# An antibody Fv against a RAP domain-containing protein from Emiliania huxleyi

An aspartate on a short helix is the landmark of this site on the Emiliania huxleyi RAP domain-containing protein. Two VH loops of the starting antibody converge on it, while VL reaches across neighbouring helices. All structures here are models, so every effect on binding is a prediction and not a measurement.

Target: MQDTQVTISEFQRSVAVALAAVQHGFEEEHLEPRTGYSIDLALPSSRVAVEVDGPSHFLLPDGRGVRKPNGSTLLKRRLLAAAGWRVISVPFYEWDGFATAKERQTYLQGAVAPLLG

Starting design: VH: QVQLKQSGPGLVAPSQSLSITCTVSGFSLTDRGVSWVRQPPGKGLEWLGVIKINGYTYYNSALKSRLTISKDNSKSQVFLKMNSLQSEDTARYYCASQDTFRLIMDYWGQGTSVTVSA VL: DVLMTQSPLSLPVSLGDQASISCRSSQSLLYSKGINVLEWYLQKPGQSPKLLIYKASNRASGVPNRFSGSGSGTDFTLKISRVEAEDLGVYYCFQNMEDPLTFGGGTKLEIK

Numbering runs sequentially along each chain, not by an antibody scheme. Antibody residues are labelled VH or VL, and unlabelled ones belong to the target.

## VH lysine 52 to asparagine, VH tyrosine 58 to methionine, VL methionine 97 to glutamate

VH Lys52 forms a salt bridge with the landmark Asp96, VH Tyr58 hydrogen-bonds to the Gly97 backbone, and VL Met97 pairs backbones with Lys102. The variant ranks lower, and the start remains the working design. No reliable binding mode emerges, so no single edit can be blamed.

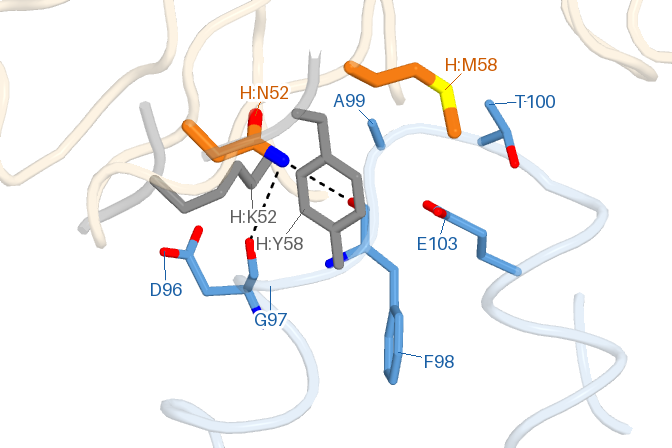
VH lysine 52 to asparagine and VH tyrosine 58 to methionine near Asp96, Gly97 and Ala99, with old side chains gray, new ones orange and target residues blue. Only one of the repeated predictions is pictured each time, with dashes for its possible hydrogen bonds; the text follows the consensus of the predictions, so the two can differ.

## VH leucine 103 to phenylalanine, VL isoleucine 35 to threonine

VH Leu103, in CDR-H3, rests against Thr100 and Arg104, and VL Ile35 against Val17. Predicted affinity is essentially unchanged, and neither edit is kept. The ring also reaches Phe98 and Ala99, and the threonine still meets Val17, but a hydrogen bond to Asp96 disappears, perhaps offsetting any gain.

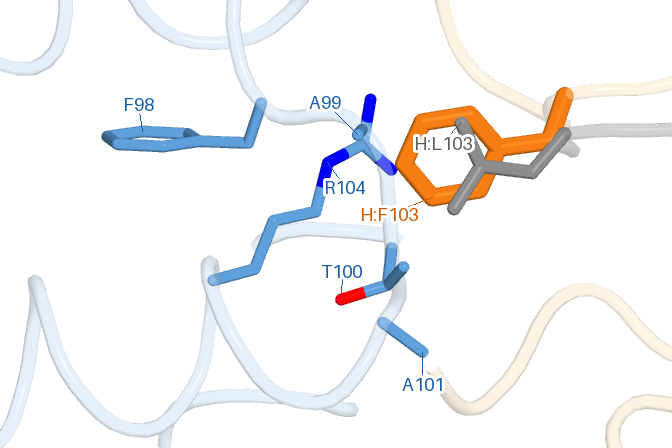
VH leucine 103 to phenylalanine beside Phe98, Ala99, Thr100 and Arg104.

## VH leucine 103 to glycine

This edit removes the side chain lying on Thr100 and Arg104. The design is predicted to bind more weakly and is dropped. Its placement becomes uncertain, suggesting that bulk here helps seat CDR-H3.

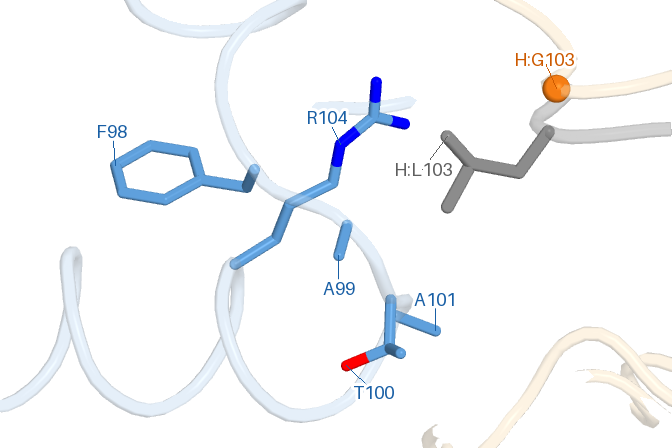
VH leucine 103 to glycine beside Thr100 and Arg104.

## VL aspartate 99 to leucine

VL Asp99, in CDR-L3, only grazes Thr100. The modelled interface improves, making this the working design. Leucine settles against Ala99 and Thr100, whose methyl groups probably suit it better than a carboxylate. The gain comes despite a lost salt bridge and hydrogen bond between VH and Asp96.

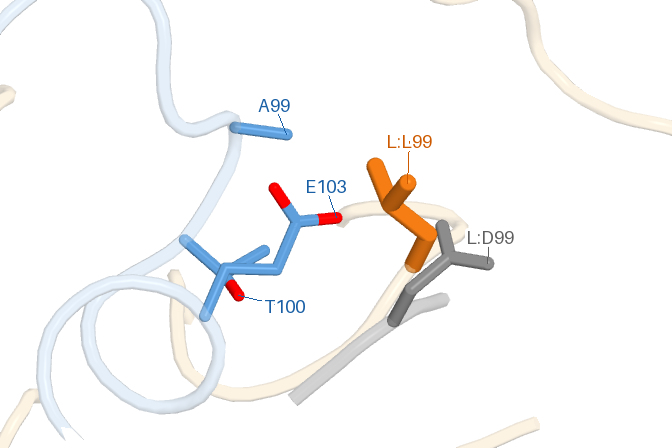
VL aspartate 99 to leucine near Ala99, Thr100 and Glu103.

## VL serine 32 to aspartate

VL Ser32, in CDR-L1, touches Val17 and hydrogen-bonds to its backbone. Predicted affinity falls, so serine stays. Aspartate touches Ala21 but loses the bond, probably because a carboxylate cannot donate to a backbone carbonyl as a hydroxyl can.

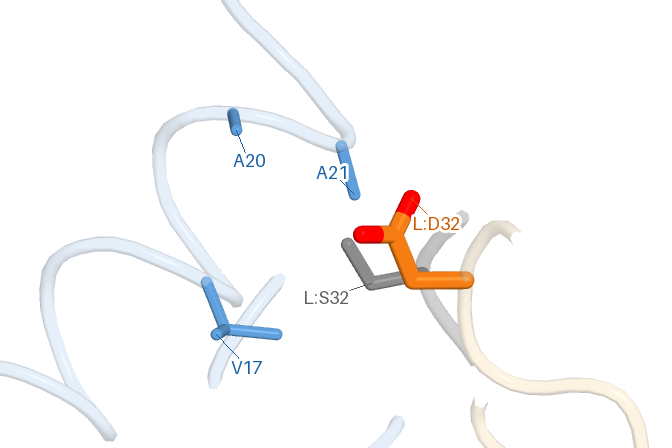
VL serine 32 to aspartate beside Val17, Ala20 and Ala21.

## VH tyrosine 58 to phenylalanine, VH threonine 100 to glutamate, VH arginine 102 to isoleucine

VH Tyr58 bonds to the Gly97 backbone, VH Thr100 contacts Asp96 and Arg104, and VH Arg102 forms a salt bridge with Glu10. The predicted effect is negative, and the set is discarded. Phenylalanine lacks the bonding hydroxyl, glutamate brings like charge close to Asp96, and isoleucine lets go of Glu10. Any of these could contribute.

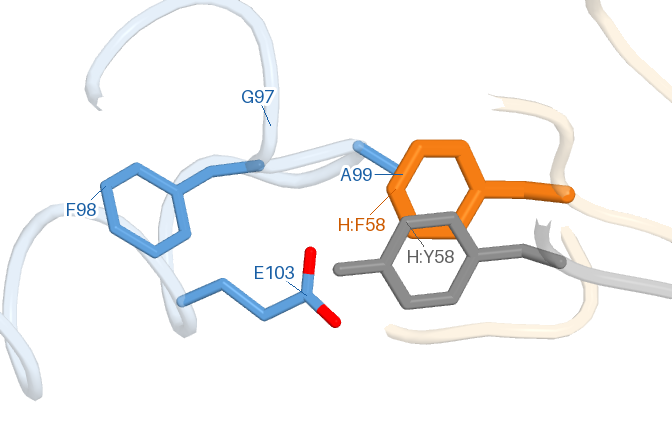
VH tyrosine 58 to phenylalanine beside Gly97, Phe98 and Ala99.

## VH asparagine 54 to methionine

VH Asn54, in CDR-H2, now makes only marginal contact with Tyr93 and Gly97. This variant is predicted to bind more tightly and becomes the working design. Methionine lies against Tyr93 and Asp96, with a backbone hydrogen bond to the latter, and VH Thr100 regains its bond to Asp96. A flexible nonpolar side chain plausibly covers the aromatic ring better than a short amide.

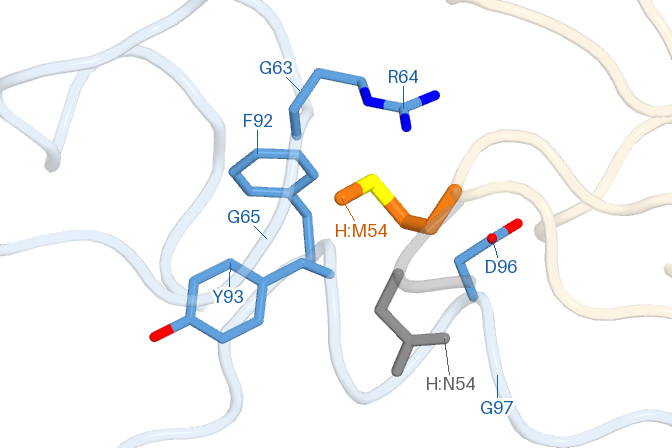
VH asparagine 54 to methionine near Tyr93, Asp96 and Gly97.

## VH threonine 100 to asparagine, VH isoleucine 104 to glycine

VH Thr100 hydrogen-bonds to Asp96 and, through its backbone, to Arg104, while VH Ile104 has no lasting target contact. The design ranks far lower and is set aside. Asparagine keeps both bonds, but VH Leu103 loses Thr100. Glycine may loosen CDR-H3, though the edits cannot be separated.

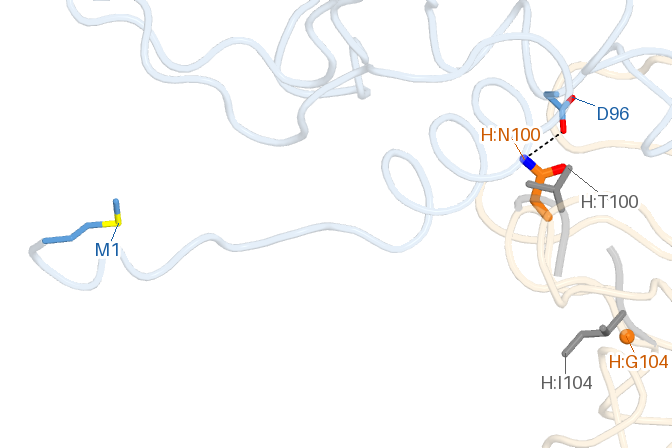
VH threonine 100 to asparagine and VH isoleucine 104 to glycine, with Met1 and Asp96.

## VL tyrosine 31 to valine, VL asparagine 96 to threonine

VL Tyr31 spans Val17, Ala18, Ala21 and Ala101, bonding to the Ala101 backbone. VL Asn96 also bonds there, backbone to backbone. Predicted affinity rises, and both edits enter the working design. Valine touches only Val17, threonine preserves the backbone bond, and VH Leu103 gains Ala99. With the tyrosine's wider reach gone, the contacts do not readily explain the gain.

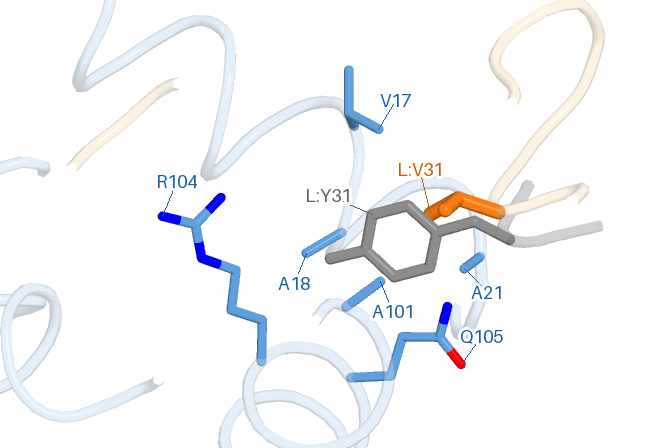
VL tyrosine 31 to valine near Val17, Ala18, Ala21 and Ala101.

## VH tyrosine 107 to arginine, VL glutamine 27 to leucine, VL valine 31 to glycine

VH Tyr107 has no stable target contact, VL Gln27 brushes Lys102, and VL Val31 leans on Val17. The modelled interface deteriorates sharply, and none is kept. Arginine and leucine add no contacts, while glycine gives up Val17. That lost packing is a plausible but unisolated cause.

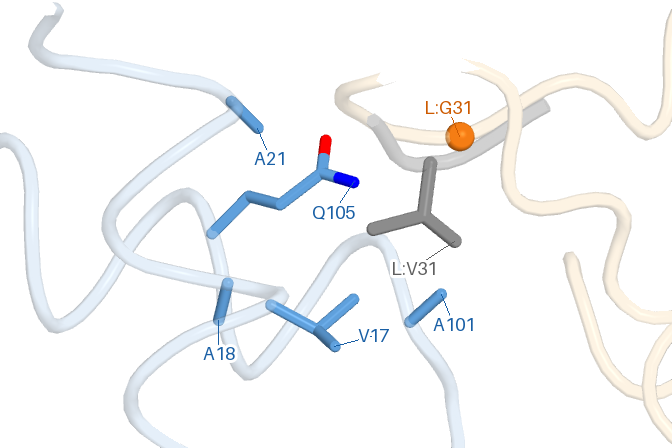
VL valine 31 to glycine near Val17 and Gln105.

## VH arginine 102 to histidine

VH Arg102 lies against Glu10. With histidine, the design is predicted to bind much more weakly, so arginine stays. The ring still touches Glu10 and even hydrogen-bonds to it. A shorter, mostly neutral side chain probably complements the acid less well.

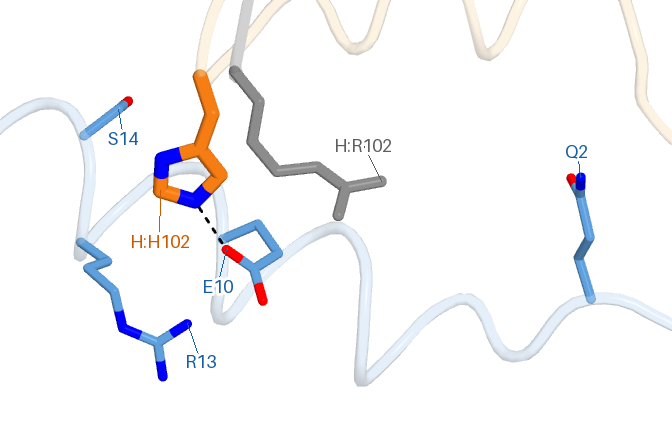
VH arginine 102 to histidine near Glu10, Arg13 and Ser14.

## VH tyrosine 56 to phenylalanine, VH leucine 103 to serine, VH tyrosine 107 to leucine

VH Tyr56 touches Gly97, VH Leu103 covers Ala99, Thr100 and Arg104, and VH Tyr107 has no persistent contact. Predicted affinity falls steeply, and the edits are dropped. Serine bonds to Arg104, but the antibody shifts, phenylalanine nearly leaves Gly97, and VH Met54 and VH Thr100 lose their bonds to Asp96. As with glycine, lost bulk at VH position 103 may be responsible.

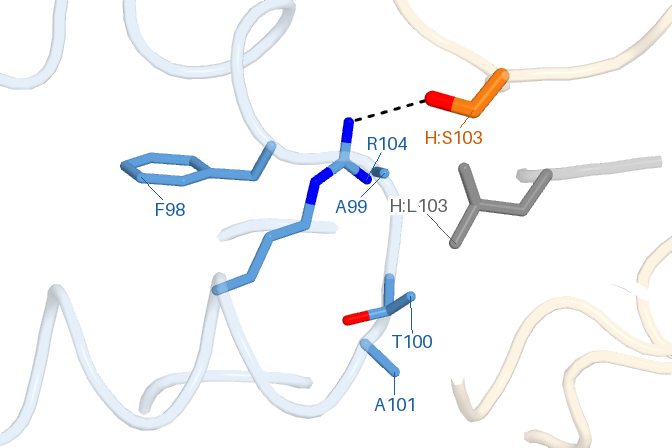
VH leucine 103 to serine beside Ala99, Thr100 and Arg104.

## VH tyrosine 58 to serine, VL isoleucine 35 to valine, VL glutamate 98 to aspartate

VH Tyr58 contacts Gly97 and Ala99, VL Ile35 touches Val17, and VL Glu98 forms a salt bridge with Lys102. The predicted effect is positive, and all three join the working design. Serine scarcely reaches Ala99, valine retains Val17, and aspartate adds packing to the salt bridge. A snugger fit at Lys102 may help, though no edit is tested alone.

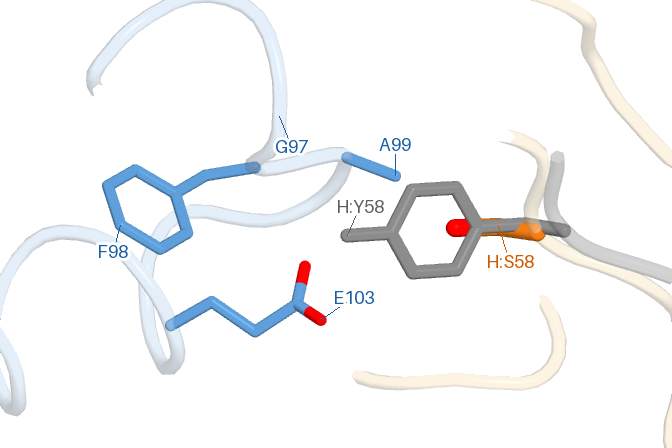
VH tyrosine 58 to serine near Gly97 and Ala99.

## VH phenylalanine 101 to tyrosine, VL leucine 101 to isoleucine

VH Phe101 nestles among Thr7, Glu10, Phe11 and Trp95, while VL Leu101 skims Ala99 and Thr100. The variant ranks about level and is not adopted. Tyrosine repeats the ring's contacts, suggesting that its hydroxyl adds little. Isoleucine meets Ala99 and Thr100 more fully, without evident benefit.

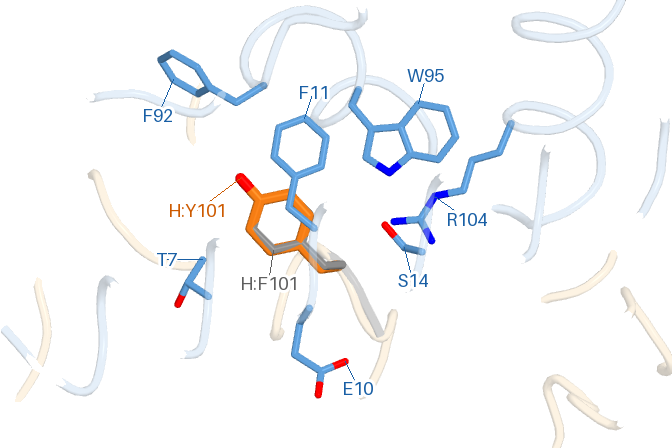
VH phenylalanine 101 to tyrosine among Thr7, Glu10, Phe11 and Trp95.

## VH lysine 52 to glutamate, VL threonine 96 to lysine

VH Lys52 rests on Asp96, and VL Thr96 pairs backbones with Ala101. The design ranks much lower, so both edits are discarded. Both contacts survive and leave the drop unexplained, although an acid beside Asp96 or a crowded lysine could be costly.

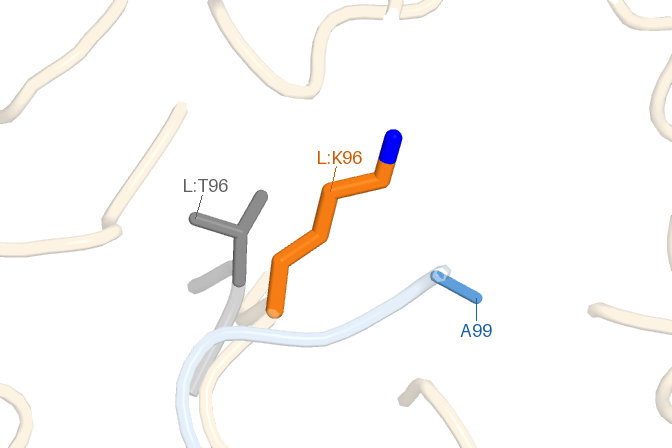
VL threonine 96 to lysine, with Ala99.

## VH threonine 100 to asparagine, VL methionine 97 to serine

VH Thr100 bonds to Asp96 and Arg104, and VL Met97 to the Lys102 backbone. The predicted effect is strongly negative, leaving the working design as it is. All these bonds persist, so the cause is unclear. Both variants with this asparagine fare poorly, hinting that threonine's branched shape matters, but each carries a second edit.

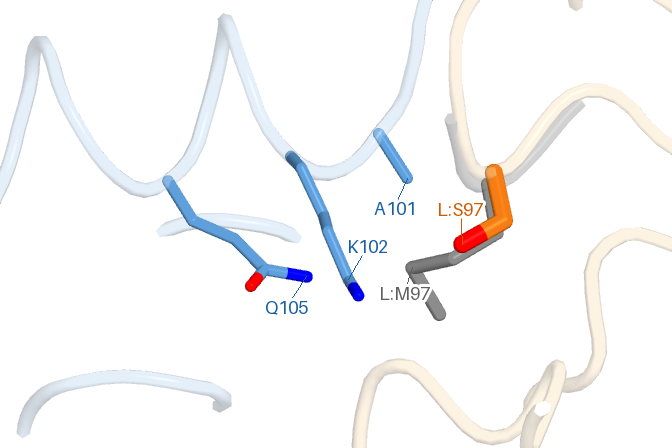
VL methionine 97 to serine near Ala101, Lys102 and Gln105.

## The final design

The best design ranks far higher than the start and has a confidently modelled interface. It carries VH Met54 and Ser58, and VL Val31, Val35, Thr96, Asp98 and Leu99.

Final design: VH: QVQLKQSGPGLVAPSQSLSITCTVSGFSLTDRGVSWVRQPPGKGLEWLGVIKIMGYTSYNSALKSRLTISKDNSKSQVFLKMNSLQSEDTARYYCASQDTFRLIMDYWGQGTSVTVSA VL: DVLMTQSPLSLPVSLGDQASISCRSSQSLLVSKGVNVLEWYLQKPGQSPKLLIYKASNRASGVPNRFSGSGSGTDFTLKISRVEAEDLGVYYCFQTMDLPLTFGGGTKLEIK

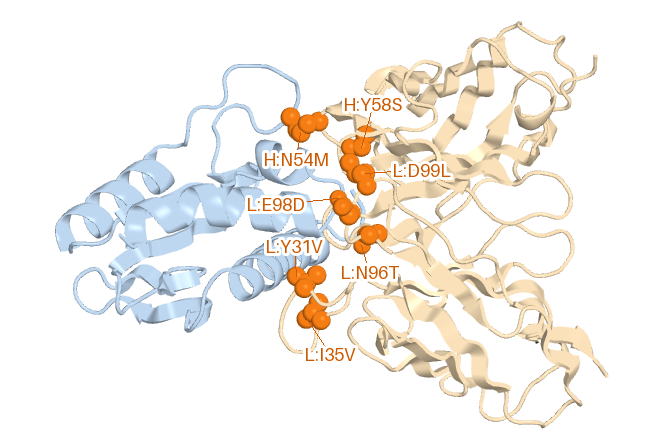
The whole final complex, with the target pale blue, the antibody pale orange and side chains that differ from the start as orange spheres.

## What this target wants from a binder

Around Asp96, the predictions favor VH Lys52 and VH Thr100, backbone bonds from VH Ile53 and VH Met54, and that methionine's packing on Tyr93. CDR-H3 does best with an aromatic ring at 101 near Phe11 and Trp95, arginine at 102 facing Glu10, and a bulky nonpolar residue at 103 over Thr100 and Arg104.

In VL, they favor compact nonpolar residues at 31 and 35 against Val17, with a hydrogen-bond donor at 32. CDR-L3 contributes backbone bonds from 96 and 97 to Ala101 and Lys102, an acid at 98 for Lys102, and leucine at 99 against Thr100.

The clearest things to avoid are stripping the side chain from VH 103, histidine at VH 102 and aspartate at VL 32. Acids beside Asp96 and asparagine at VH 100 also look unfavorable, though they appear only alongside other edits.